# Designing a nanobody against major sperm protein

The target is major sperm protein from Strongyloidea: MKIIKTGVDPHLFIRRRPIRDVNGETWESALTLQNTCQCGVLFKVKCTSNARIEIDDCADILLPGNEVQVPFRKKSAANGQDQLMVLYCLVGKQWMSEGSSAFRCWERAKKQDVITRRKIINIIEK

The starting nanobody, numbered sequentially rather than by an antibody scheme: QVQLVESGGGSVQAGGSLRLSCAASGQTSDIYYFGWFRQAPGKEREGVAALNLKYGTTYYADSVKGRFTVSLDNAKNTVYLQMNSLKPEDTALYYCAALDKRNLRRRNTWENYYWGQGTQVTVSA

Structure prediction before any mutation:
Amino acid sequence: MKIIKTGVDPHLFIRRRPIRDVNGETWESALTLQNTCQCGVLFKVKCTSNARIEIDDCADILLPGNEVQVPFRKKSAANGQDQLMVLYCLVGKQWMSEGSSAFRCWERAKKQDVITRRKIINIIEK
Amino acid sequence: QVQLVESGGGSVQAGGSLRLSCAASGQTSDIYYFGWFRQAPGKEREGVAALNLKYGTTYYADSVKGRFTVSLDNAKNTVYLQMNSLKPEDTALYYCAALDKRNLRRRNTWENYYWGQGTQVTVSA
Repeated sequence: MKIIKTGVDPHLFIRRRPIRDVNGETWESALTLQNTCQCGVLFKVKCTSNARIEIDDCADILLPGNEVQVPFRKKSAANGQDQLMVLYCLVGKQWMSEGSSAFRCWERAKKQDVITRRKIINIIEK
Repeated sequence: QVQLVESGGGSVQAGGSLRLSCAASGQTSDIYYFGWFRQAPGKEREGVAALNLKYGTTYYADSVKGRFTVSLDNAKNTVYLQMNSLKPEDTALYYCAALDKRNLRRRNTWENYYWGQGTQVTVSA
């Protein structure tokens, strides 16, 4: 199984961990997300199939230079193709000073039509 | 609880140096992130430098790379920002921030940030 990130992102550096085979039908891995800009980054990670892919800790706010690992588990797809999508937006001090969870911050971002960015991560089974 | 106290700010001429300190007290054994931020009048608070102790990584804003260095004294629970070749554009109120391991849980990001009171840095031409 290979995790392939496309393109360069000037705000968010994404690394993958080695894929670990659990039992031949289920694999574990993680994305490491690092905020590489001077403002906060509000993110969430989505996937193509909630039935095949389980994502732990799928949303957070990252201070500049901070990192988080987003673990996930995956069952095989019949067509061998699944994707993760990292959605994110840049946030300023007002968002950093509020006691709101990342989930509530995303609800506010939708209401305010904040510019969101996306990065597709392809998962290729062999 | 963690308390952060910045010190070492002041006035300096362009080209000069200052060393900021951020002393952490309280339950400091679980801290995994220290960050330095700055805010000039009328501008958003922005990240300057950071240490992530969990992953062993550092961060510097492009505007300060090569001039500023962040470091940690574990024995004193004190993080430093060495600022060299200072420019008038570096004039700002500088803040320290920290996160402990309890802030690694999702859905609880901003509530667990610890902030200092800030220390002023003024760089004259």

All structures and binding outcomes here are computed, not measured.

## Round 1

Is the binder mutation Y33L positive, negative or null for affinity?

Prediction: Strongly negative, most likely. In CDR1, Y33 lies against target L63 and N66 and hydrogen-bonds to the backbone of target P64. With leucine, no reliable binding pose emerges. Hydrophobicity alone seems insufficient without tyrosine's ring and hydroxyl.

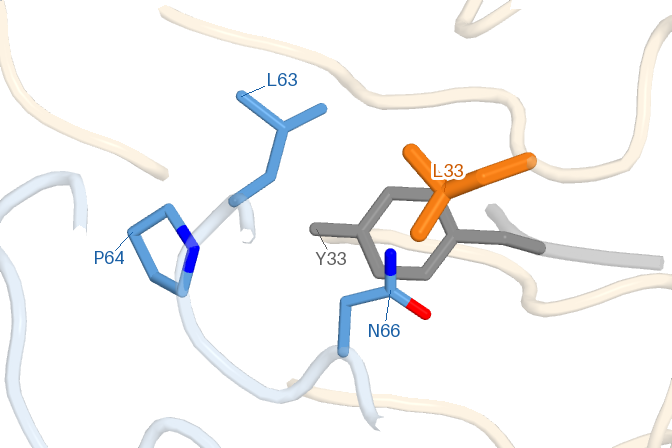
Y33L beside target L63, P64 and N66, with the old side chain gray, the new one orange and target residues blue. These views use one predicted model apiece and draw its polar contacts as dashes; the discussion ignores those that don't recur across predictions.

## Round 2

Would you expect Y55D, R106L and Y113S together to destabilise the complex?

Prediction: Yes, probably severely. Binder Y55 (CDR2) rests on target E67 and Q69. In CDR3, R106 meets target D57, while Y113 touches target L63 and hydrogen-bonds to the I61 backbone. The variant has no dependable pose. Losing two rings and a positive charge near acidic residues could explain this, though no mutation is isolated.

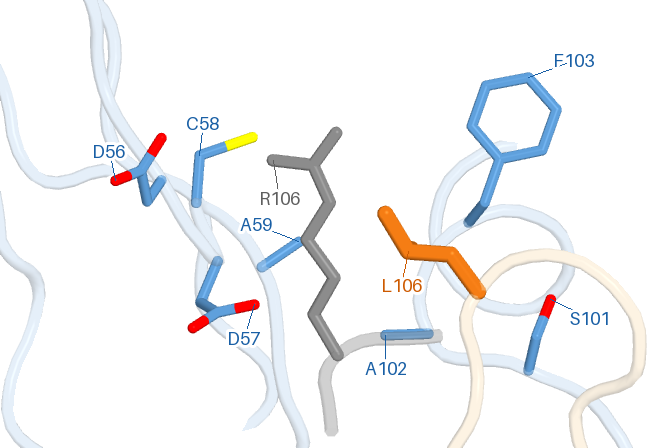
R106L near target D56, D57 and A59.

## Round 3

Does Y32D damage binding?

Prediction: It doesn't; binding is about the same. Binder Y32 (CDR1) only grazes target N66, and aspartate makes no lasting contact. The pose shifts, with changes that may cancel: binder Y33 gains packing on target P64 and G65, binder F37 trades target P64 for W95, and binder E46 and G47 each lose a hydrogen bond to target Q38. The starting design stays.

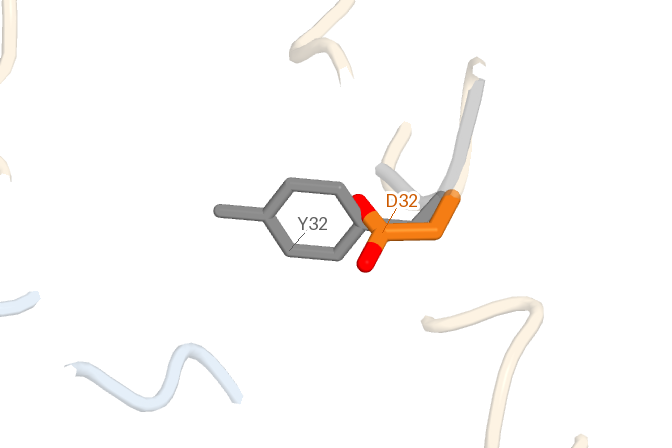
Y32D, with no target residue near enough to draw.

## Round 4

Does Y33D reduce binding?

Prediction: Yes, sharply. The model cannot place this binder with confidence. Aspartate is probably too short to reproduce tyrosine's bond to target P64, and brings a charge beside the target's hydrophobic L63.

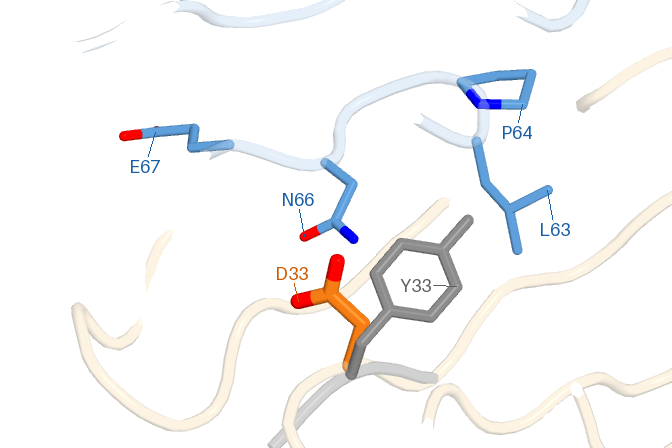
Y33D with target L63, P64, N66 and E67.

## Round 5

How should Y33H, R106W and E111P together compare with the best design so far?

Prediction: Likely much impaired. Binder Y33 loses its phenol ring, R106 loses its charge beside target D57, and E111 (CDR3), which brushes target G99 and S100, becomes a backbone-restricting proline. No convincing pose remains, and any of the three could be responsible.

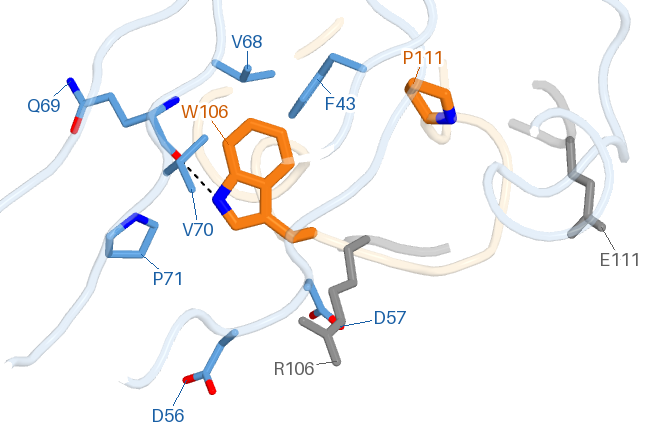
R106W and E111P, shown with target residues including D56, D57 and Q69.

## Round 6

In what direction, if any, would T57Q move binding?

Prediction: Steeply downward. Binder T57 (CDR2) makes only glancing contact with target E67, yet glutamine leaves the pose uncertain. So light a contact does not explain the drop; perhaps a longer side chain lacks room.

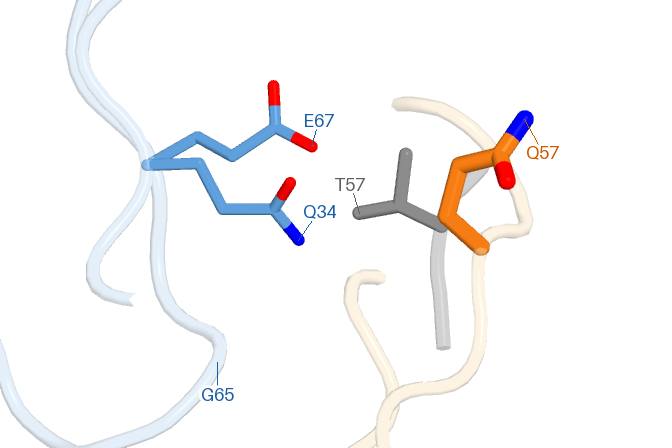
T57Q near target Q34, G65 and E67.

## Round 7

Is the combination of Y55F, Y59I and R106L positive, negative or null for affinity?

Prediction: Very negative, most likely. Binder Y59 (CDR2) hydrogen-bonds to the backbone of target C37 and Q38 and lies against C37, P64 and G65. Isoleucine's side chain cannot make such bonds. Binder Y55 also loses its hydroxyl and R106 its charge, so the lack of a credible pose cannot be pinned on one mutation.

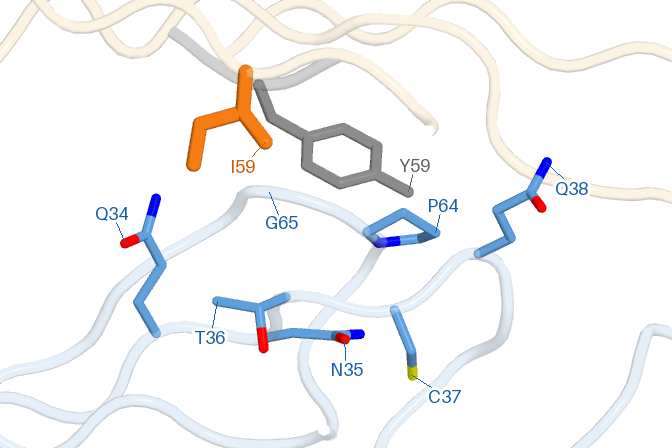
Y59I among target C37, Q38, P64 and G65.

## Round 8

Would you expect Y33V to destabilise the complex?

Prediction: Yes, probably greatly. No trustworthy pose is found. Short, branched valine presumably cannot span target L63 and N66 as tyrosine does, and it has no hydroxyl to offer the P64 backbone.

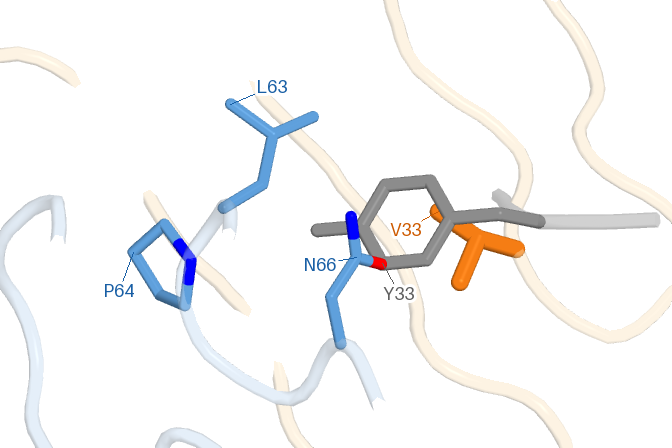
Y33V beside target L63, P64 and N66.

## Round 9

Does T109S damage binding?

Prediction: It doesn't; binding improves. Neither threonine nor serine holds a steady target contact at this CDR3 position. The pose shifts, and binder Y113 gains packing on target M96 while losing its hydrogen bond to the I61 backbone. The benefit seems indirect, perhaps from a loop that settles differently without the methyl group. T109S is carried forward.

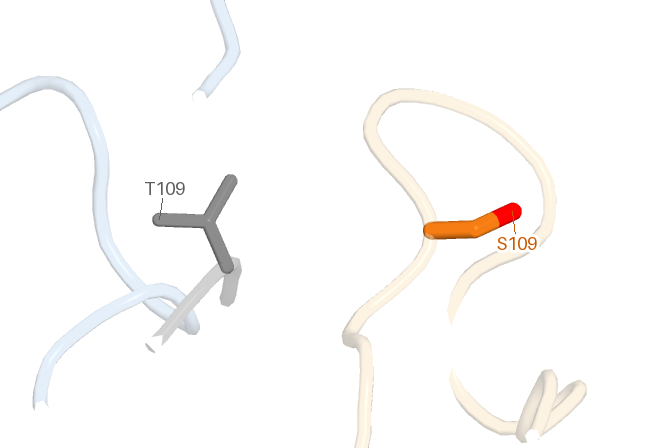
T109S, with no target residue within drawing range.

## Round 10

Does Y113F reduce binding?

Prediction: Yes, it reduces it. Both rings sit against target L63 and M96, so the local contacts do not explain the decline. Elsewhere, binder G47 loses a hydrogen bond to target Q38 and binder Y59 loses contact with target T36, suggesting a looser fit there. Tyrosine stays.

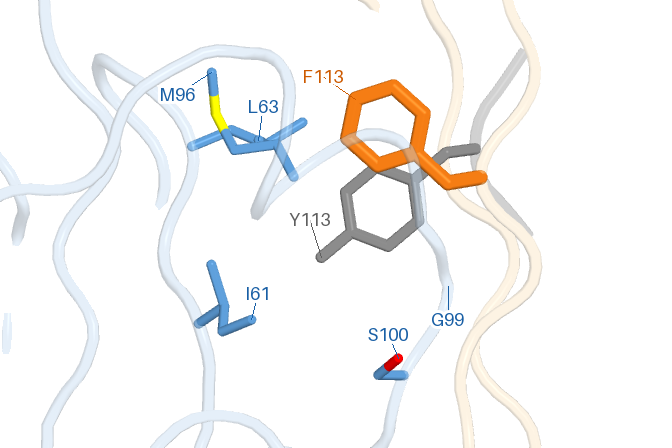
Y113F with target I61, L63 and M96.

## Round 11

How should Y33N compare with the best design so far?

Prediction: Likely far weaker. The binder has no well-defined pose. Asparagine can hydrogen-bond but probably lacks tyrosine's reach to target P64 and its broad surface against L63. Neutral polarity appears no more sufficient than hydrophobicity.

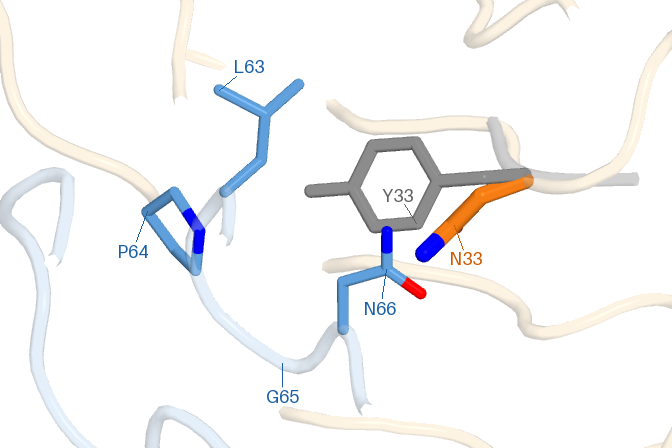
Y33N near target L63, P64, G65 and N66.

## Round 12

In what direction, if any, would Y33S, N108A and W110F together move binding?

Prediction: Far downward. In the binder's CDR3, N108 skims target D57 and W110 leans on target S100. With both trimmed and Y33 reduced to serine, no reliable pose appears. Earlier rounds make Y33S a plausible cause, but it is not tested alone.

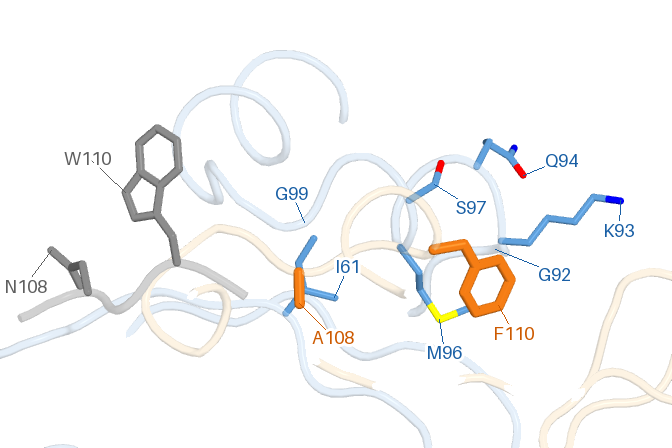
W110F and N108A, shown with target residues including I61, M96 and S97.

## Round 13

Is the combination of L99S, W110E, E111S and Y113F positive, negative or null for affinity?

Prediction: Positive, most likely. All four lie in CDR3. Binder E111 had placed a negative charge near target D60; serine hydrogen-bonds to it instead. Binder F113 extends its packing from target L63 and M96 to I61, S97 and S100. Binder position 110 moves from target S100 to S101, while position 99 largely lets go of target L63. Binder W115 gains a hydrogen bond to the target's M96 backbone.

Relieved repulsion and a better-seated ring may both help, but neither is isolated. Since Y113F alone scores worse, its effect may depend on its neighbours. All four are carried forward.

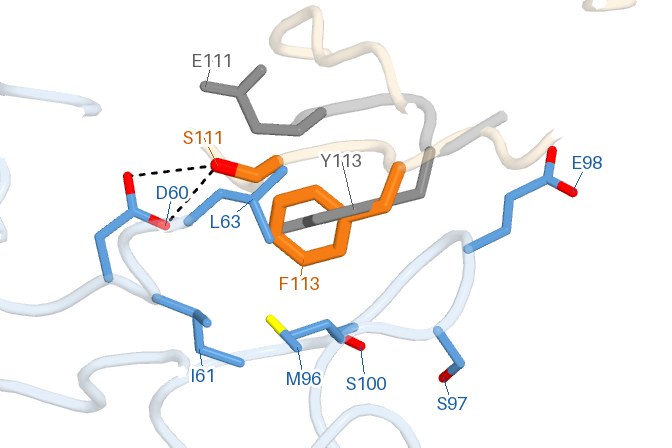
Y113F and E111S with target D60, I61, L63, M96 and S97.

## Round 14

Would you expect T57S, L104R and N108T together to destabilise the complex?

Prediction: No, it is likely stabilised. Binder S57 hydrogen-bonds to target E67, which threonine hardly reached. In CDR3, position 104 still has no steady contact and position 108 still just brushes target D57.

Binder R107 gains packing on target D56 and a backbone hydrogen bond with D57, and binder R102 bonds to the target's S100 backbone. Binder R106 loses its salt bridge to target D56, and binder W115 its packing on target M96. The new polar contacts may outweigh these losses, though credit cannot be divided. All three mutations are kept.

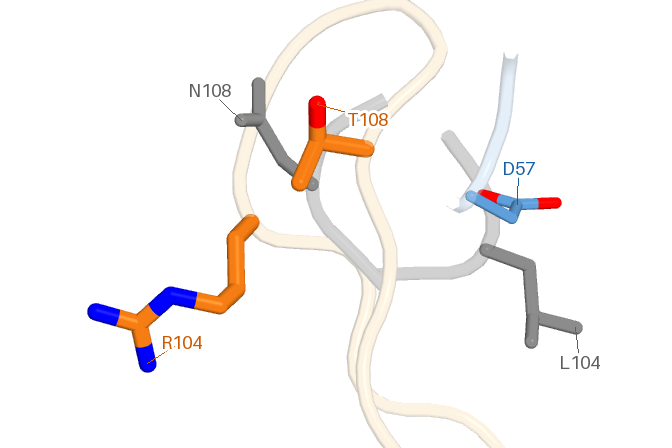
N108T and L104R, shown with target D57.

## Round 15

Do Y33M, K101Y, R107E and E110G together damage binding?

Prediction: They do; binding suffers badly. Besides replacing Y33, they alter three CDR3 contacts. Binder K101 forms a salt bridge with target D60, binder R107 forms salt bridges with target E54 and D56, and binder E110 hydrogen-bonds to target S101 and the A102 backbone. The variant has no secure pose. Reversing a charge beside two acids looks costly, but all four mutations could contribute.

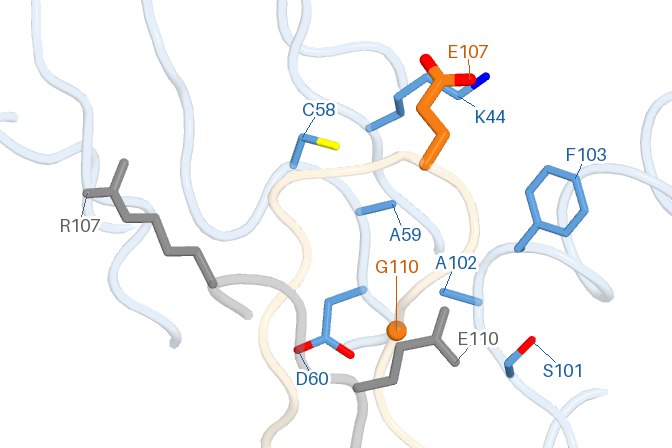
E110G and R107E, shown with target residues including D60, S101 and A102.

## What this target wants

The best design overall comes from round 14 and is predicted to bind far better than the start. It carries T57S, L99S, L104R, N108T, T109S, W110E, E111S and Y113F.

Its sequence: QVQLVESGGGSVQAGGSLRLSCAASGQTSDIYYFGWFRQAPGKEREGVAALNLKYGSTYYADSVKGRFTVSLDNAKNTVYLQMNSLKPEDTALYYCAASDKRNRRRRTSESNFYWGQGTQVTVSA

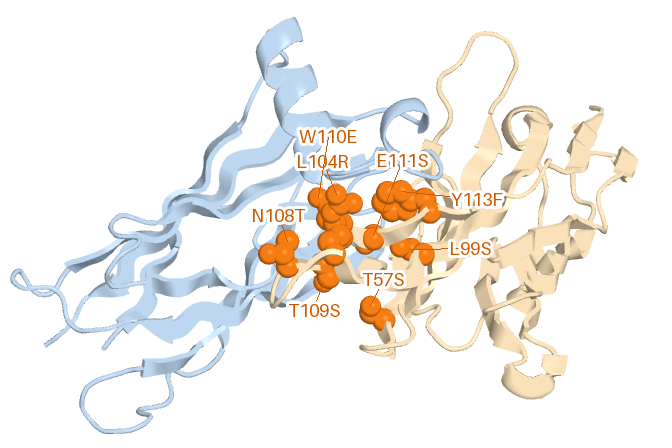
The final complex, with the target pale blue, the binder pale orange and side chains that differ from the start as orange spheres.

The predictions favor tyrosine at binder position 33, covering target L63, P64 and N66 while bonding to the backbone. Every replacement tried fares far worse, four of them on their own. A small hydroxyl-bearing residue suits binder position 57 beside target E67, and serine is preferred over threonine at 109.

With less certainty, they favor keeping binder Y55 and Y59, and an aromatic ring at 113 against target L63 and M96. The acidic stretch of target E54, D56, D57 and D60 is met by positive charges at binder K101 and R107 and hydrogen-bond donors at S109 and S111. Binder E110 engages target S101 and A102, while framework E46 and G47 hold target Q38.

The predictions argue against replacing binder Y33, putting glutamine at 57, making Y113F on its own and, more tentatively, pointing acidic side chains at the target's acidic stretch.